# Tuning a nanobody against the anti-sigma F factor antagonist

The target is the anti-sigma F factor antagonist from Eubacteriales: MDISFDVIGKNMIITMEKELDHHNAEIVRNAADKYIYTNKITNIIFDFKKTIFMDSSGIGVILGRYKMVSTLGGKISVVNVRPEVERILLLSGLYKLIKKYESLEEALENENV

The starting binder is a 121-residue nanobody: EVQLVESGGGLVQPGGSLRLSCAASGRTHGSFAYGWFRQAPGKGRELVASIIPAVGFTYYPDSVEGRFTISRDNAKRMVYLQMNSLRAEDTAVYYCAAIGSSRARGIQFYWGQGTQVTVSS

In silico complex, binder last:
């Protein structure tokens, strides 16, 4: 199962795998930066429906993407966050910078308004 | 084993300042953050500041934002909490923590012994 990337309007949807660790974080960083540069997207939505583990490398990826899209006036959103990942996002303080939605549909509706 | 030792607590008047220090020793492998927590009598521990050393990101809840500052000296293995404009509701035992995440155990906290901060007129 591979990490997948979809584009809807100015939104890039990144569907993560079971884990967001050092290896997967590098893959996400490289692909997301390429898509942002070539496809003129401004927002990123991380879909964590499959994700049950994240470490500090994952936090770094999210923060780095936040810094990048913010210079373009864009936002980072997360959807389908499981309890394990929710605890890490909450304790890290990232919810001050990113928005959580309960579903991809909700995120797309709010980011298109 | 991670060992954390807090110091710098004490009695202070409202509006005053204190600087808490946390000396970290031992193995911190797997830790993604350091934090300061506080516990008032009869309440659970509450996070008041965290720092993620790998990226330098800091977090504060609204109750202390603008008044508290966490910092780290990696070479000295120290974590600090500068507390300004202290209020009576800041009275608590303050704990330094190292915060880790692992696949097998989830989130783990490694705690110091705590240092009392009392804000009283």
């Amino acid at each position: 199962m591979d990490i997948s990337f979809d584009v809807i309007g100015k939104n890039m949807i990144i569907t993560m795998e079971k884990e967001l660790d050092h290896h997967n974080a590098e893959i996400v960083r490289n692909a997301a930066d390429k898509y942002i540069y070539t496809n003129k997207i401004t927002n990123i939505i991380f879909d964590f429906k499959k994700t049950i583990f994240m470490d500090s490398s994952g936090i770094g990826v999210i923060l780095g993407r936040y810094k990048m899209v913010s210079t373009l006036g864009g936002k980072i959103s997360v959807v389908n966050v499981r309890p394990e990942v929710e605890r890490i996002l909450l304790l890290s303080g990232l919810y001050k910078l990113i928005k959580k939605y309960e579903s991809l549909e909700e995120a797309l509706e709010n980011e298109n308004v | 084993e991670v060992q954390l030792v807090e110091s710098g607590g004490g009695l202070v008047q409202p509006g005053g300042s204190l600087r808490l220090s946390c000396a970290a020793s031992g193995r911190t492998h797997g830790s993604f953050a350091y934090g300061w927590f506080r516990q008032a009598p009869g309440k659970g521990r509450e996070l008041v500041a965290s720092i993620i050393p790998a990226v330098g990101f800091t977090y504060y809840p609204d109750s202390v934002e603008g008044r508290f500052t966490i910092s780290r000296d990696n070479a000295k293995r120290m974590v600090y909490l500068q507390m300004n404009s202290l209020r009576a509701e800041d009275t608590a035992v303050y704990y330094c923590a190292a915060i880790g995440s692992s696949r097998a155990r989830g989130i783990q906290f490694y705690w110091g012994q705590g240092t009392q901060v009392t804000v009283s007129s």

Residues are numbered sequentially along each chain, not by an antibody scheme. All structures and binding effects here are model predictions, and experiments might show something different.

The site on the target centers on greasy helical residues: I59, L63, I88, L91, L94 and L97. Nearby loops supply F53, M54, G93 and the acids E19 and D21, while R87 and K96 add positive charge. The nanobody meets this surface with all three binding loops (CDRs) and a little framework, where its Y60 and E65 contact the target's K96.

Every mutation is in the nanobody. Each design is built on and compared with the template, meaning the best design so far.

## R103K

Problem: The R103K design and the template bind the target about equally. True or false?

Solution: True, as predicted. In CDR3, R103 lies against the target's E19 and F53 and forms salt bridges with E19 and D21. Lysine keeps the packing and the E19 bridge but loses D21, while the binder's I99 picks up target L91. Either long, positive side chain seems to serve beside these acids. The template keeps arginine.

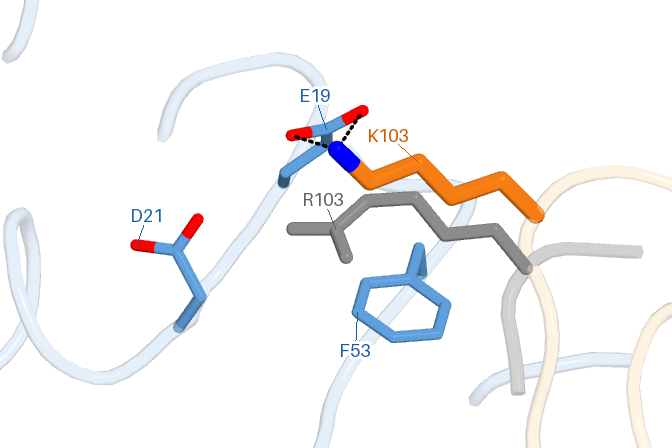
R103K beside target E19, D21 and F53, with the old side chain gray, the new one orange and target residues blue. Each close-up shows one of several predicted models, with close polar atoms joined by dashes; the text follows the consensus of the predictions, so the two can differ.

## F57G

Problem: What does F57G do to binding?

Solution: It weakens predicted binding sharply. F57, in CDR2, rests on the target's L63, L94 and L97. Glycine has no side chain to cover those leucines, and the model cannot place the mutant reliably. The ring is probably a major hydrophobic anchor, and it stays.

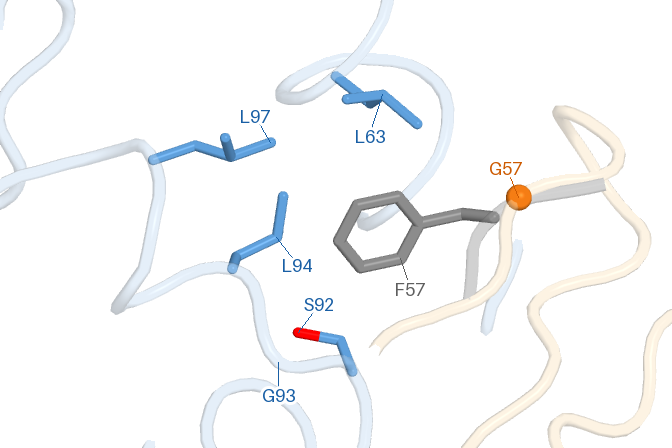
F57G with target L63, S92, G93, L94 and L97.

## Y59L

Problem: Would Y59L help or hurt the interaction with the target?

Solution: Hurt, the model says. The CDR2 tyrosine lies over target G93 and K96, and with leucine the binding arrangement becomes uncertain. A flat ring may suit the exposed backbone of a glycine and the long stem of a lysine better than a branched side chain does. Y59 remains.

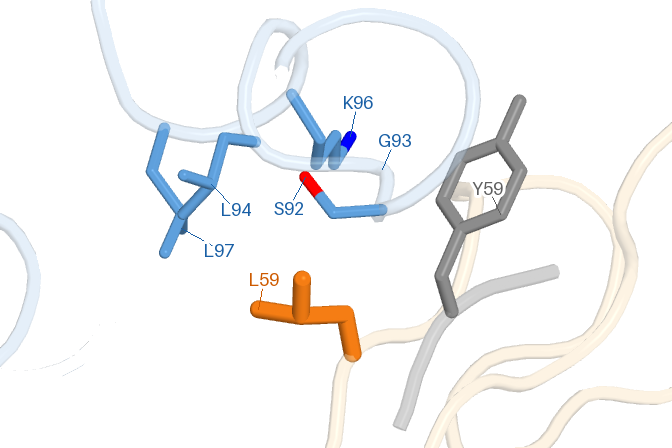
Y59L with target S92, G93, L94, K96 and L97.

## V55Y and R103A

Problem: Do V55Y and R103A together leave the target bound more firmly than the template does?

Solution: No, the expected grip is looser. V55, in CDR2, only grazes target G60 and L63, while R103 pairs with the acids E19 and D21. Tyrosine may crowd the helix, and alanine cannot form salt bridges. With no dependable pose and both changes made at once, the blame cannot be divided. Neither is kept.

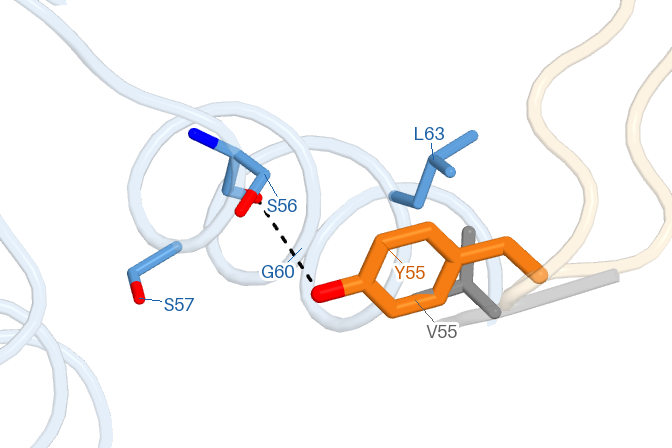
The V55Y mutation near target S56, S57, G60 and L63.

## Y59F

Problem: How does Y59F change binding?

Solution: It leaves predicted binding about as is. Phenylalanine covers target G93 and K96 just as tyrosine does. Set beside the leucine result, this suggests that the ring matters and its hydroxyl is dispensable. The template is unchanged.

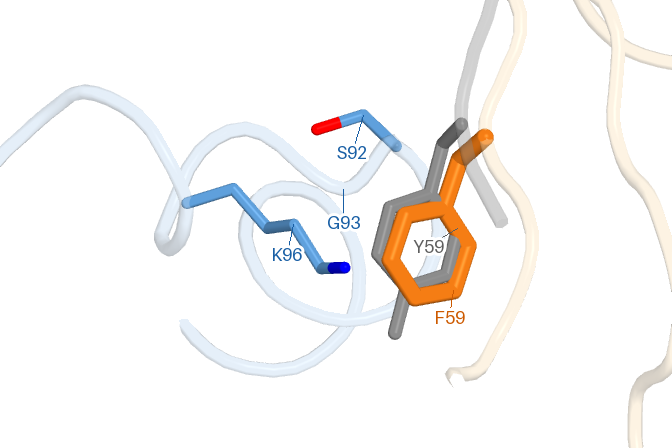
Y59F next to target S92, G93 and K96.

## Y59L and R103K

Problem: The design carrying Y59L and R103K binds about as well as the template. True or false?

Solution: False; it is predicted to bind worse. The ring over target G93 and K96 is gone, the arginine facing E19 and D21 is replaced, and no convincing pose emerges. Since Y59L hurts alone and R103K alone is neutral, leucine is the likely cause. Both are dropped.

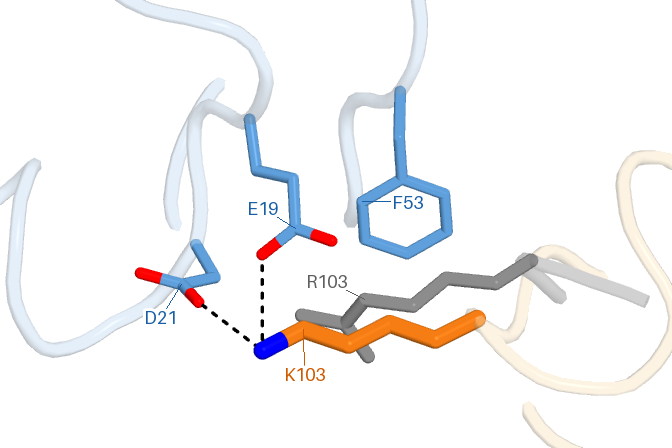
The R103K mutation with target E19, D21 and F53.

## I52V

Problem: What effect does I52V have on binding?

Solution: It strengthens binding in the model. Valine is one carbon smaller than isoleucine, yet this CDR2 position still touches target I59 and S92. The new contact appears nearby, where the binder's S50 hydrogen-bonds to the backbone of target L91. Perhaps the trimmed side chain lets the loop settle into a better fit. I52V joins the template.

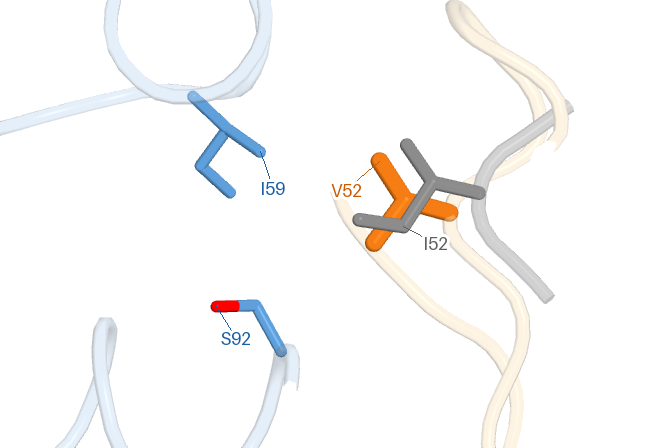
I52V against target I59 and S92.

## S102T

Problem: Is S102T a help or a hindrance?

Solution: Neither, really, by the prediction. Serine and threonine both just brush target F53 from this CDR3 position, so the extra methyl group apparently has little to do. The template keeps serine.

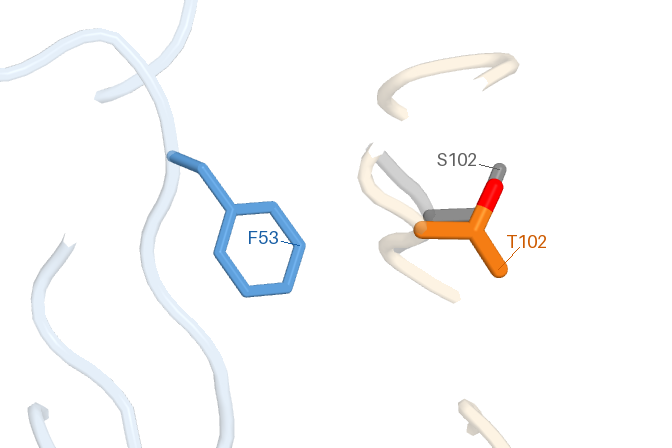
S102T near target F53.

## S50I and Y59D

Problem: I'm curious: do S50I and Y59D give a firmer hold on the target?

Solution: No, the computed hold is far weaker. Isoleucine lacks the hydroxyl that S50 offers to the backbone of target L91, and aspartate removes the ring over G93 and K96. A negative charge near K96 might look attractive, but it does not rescue this pair, for which the model finds no trustworthy pose. Either mutation or both could be responsible, and neither is carried forward.

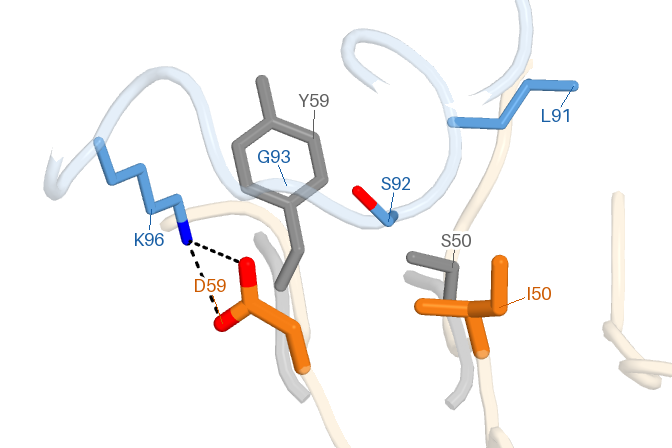
S50I and Y59D with target L91, S92, G93 and K96.

## I99P and I107F

Problem: Briefly, how do I99P and I107F alter binding?

Solution: They erode predicted binding. Both sit in CDR3. Proline packs against target L91, which I99 only skims, and F107 trades target R87 for F53 and E84 while keeping I88. The binder's A33 and F37 also reach L91, and its F109 reaches R87.

However, the binder's V55 leaves target L63, and its S101 loses a hydrogen bond to the backbone of target M54. The interface seems to shift, with the new packing failing to repay those losses. The pair is set aside.

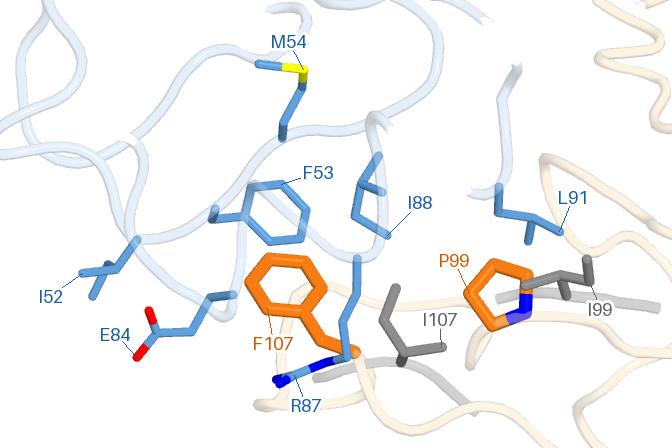
I99P and I107F among the target's I52, F53, M54, E84, R87, I88 and L91.

## F109W

Problem: F109W binds about as well as the template. True or false?

Solution: False; it is expected to bind far worse. F109, in CDR3, leans on target L91. Tryptophan is also aromatic, but its double ring may be too big for the space. That is only an inference, since the mutant has no reliable pose to inspect. F109 stays.

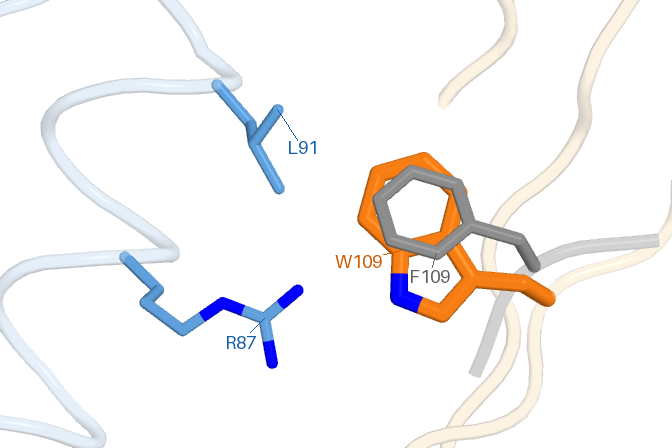
F109W laid onto the template's pose, with target R87 and L91.

## V55I and S101I

Problem: What do V55I and S101I do to binding?

Solution: Nothing notable; modelled binding holds steady. Position 55 moves from target L63 to I59 and G60. In CDR3, I101 gives up serine's hydrogen bond to target M54 and packs against F53 and I88 instead. The binder's F32 gains target D55, while its V52 loses I59. Gains and losses plausibly cancel, and the template stands.

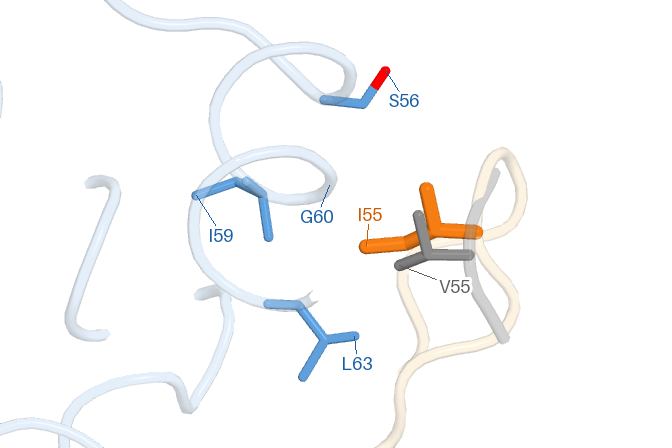
The V55I mutation with target S56, I59, G60 and L63.

## R103P

Problem: Would R103P help or hurt?

Solution: It is predicted to hurt. Proline still touches target E19 and F53, but the salt bridges to E19 and D21 vanish. Lysine is tolerated here, so the missing charge is a likely explanation, though proline's rigid backbone could contribute. R103 is retained.

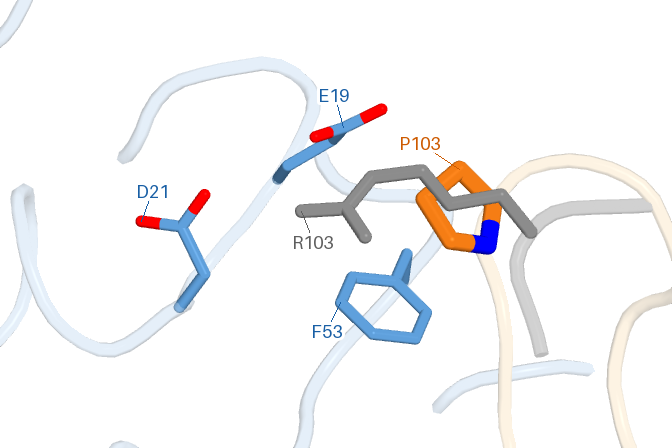
R103P beside target E19, D21 and F53.

## V55P

Problem: Does V55P leave the target more firmly bound?

Solution: No, much less firmly, according to the model. Valine contacts target L63 in the current template, whereas the proline design cannot be positioned with any certainty. For so modest a contact, the size of the drop suggests that proline distorts CDR2, which also carries F57 and Y59. Valine stays.

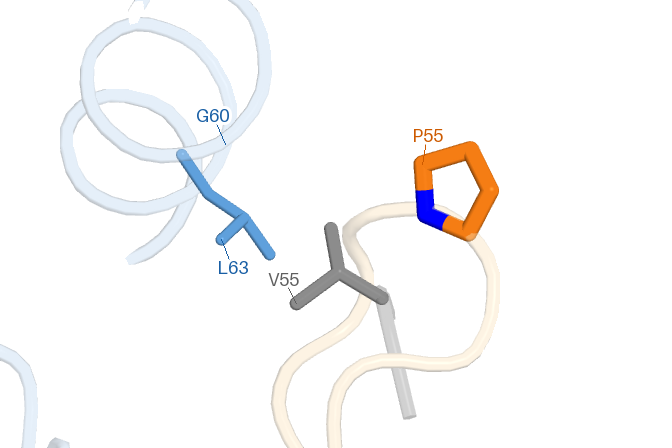
V55P near target G60 and L63.

## I107L

Problem: In short, how does I107L affect binding?

Solution: It reduces computed binding. Isoleucine sits on target R87 and I88, while leucine keeps R87 but exchanges I88 for L91. Across the interface, the binder's F57 loses target L94. The two side chains are isomers, so shape probably matters more here than greasiness. The template keeps I107.

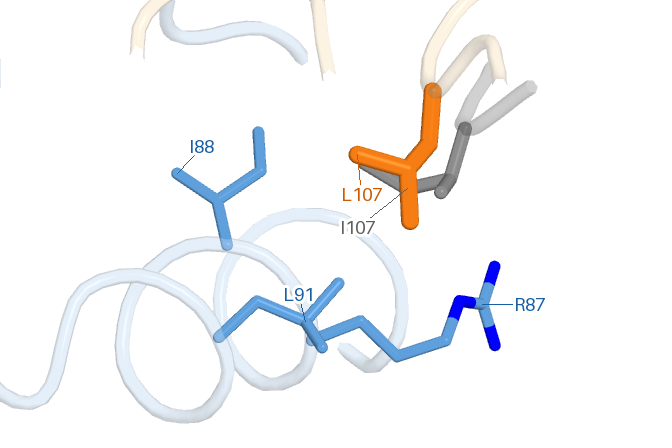
I107L with target R87, I88 and L91.

## A33I and S101N

Problem: The design with A33I and S101N binds about as well as the template. True or false?

Solution: False; it is predicted to bind better. In CDR1, A33 has no consistent contact, but isoleucine reaches target S92. N101 preserves the hydrogen bond to the backbone of target M54 and adds packing against F53 and I88, combining what serine and isoleucine each offer there.

CDR1 also rearranges: its S31 gains a backbone hydrogen bond to target S56, while its F32 lets go of S56, I59 and I88. Neither mutation is tested alone, so the credit belongs to the pair, and both enter the template.

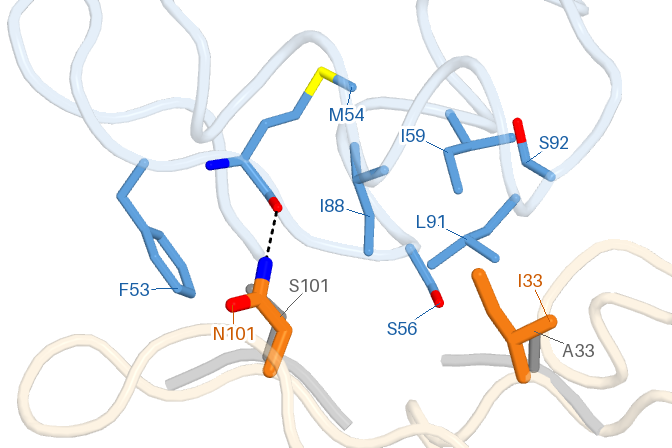
A33I and S101N with target F53, M54, S56, I59, I88, L91 and S92.

## The resulting nanobody

The best design overall carries A33I, I52V and S101N. It is predicted to bind far better than the starting nanobody, with moderate confidence in the modelled interface.

Its sequence is: EVQLVESGGGLVQPGGSLRLSCAASGRTHGSFIYGWFRQAPGKGRELVASIVPAVGFTYYPDSVEGRFTISRDNAKRMVYLQMNSLRAEDTAVYYCAAIGNSRARGIQFYWGQGTQVTVSS

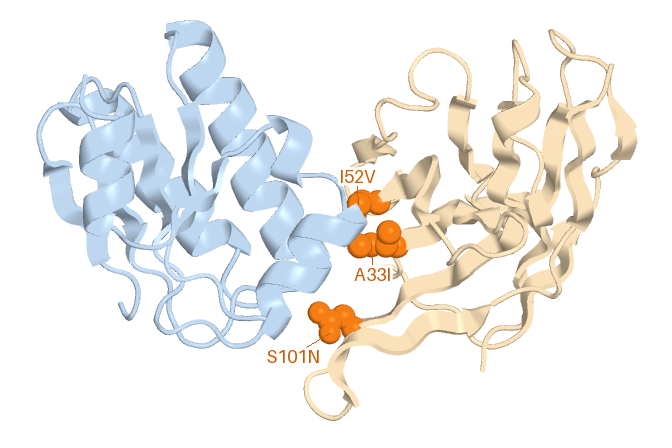
The whole final complex, with the target pale blue, the binder pale orange and the side chains that differ from the start as orange spheres.

## What this target wants

In the binder's CDR2, the predictions favor phenylalanine at 57 over the target's L63, L94 and L97, and tyrosine or phenylalanine at 59 over G93 and K96. They prefer valine to isoleucine at 52, with S50 available to bond to the backbone of target L91. The framework's Y60 and E65 contact target K96 in both the starting and final designs, though neither is varied.

In CDR3, they favor arginine or lysine at 103 facing the target's acidic loop, isoleucine at 107 on R87 and I88, and phenylalanine at 109 on L91. Asparagine at 101, which both packs and hydrogen-bonds, is favored together with isoleucine at 33 in CDR1.

The predictions argue against removing the rings at 57 or 59, enlarging 109 to tryptophan, putting leucine at 107, or placing proline at 55 or 103. On this surface, a close fit appears to count for more than added bulk.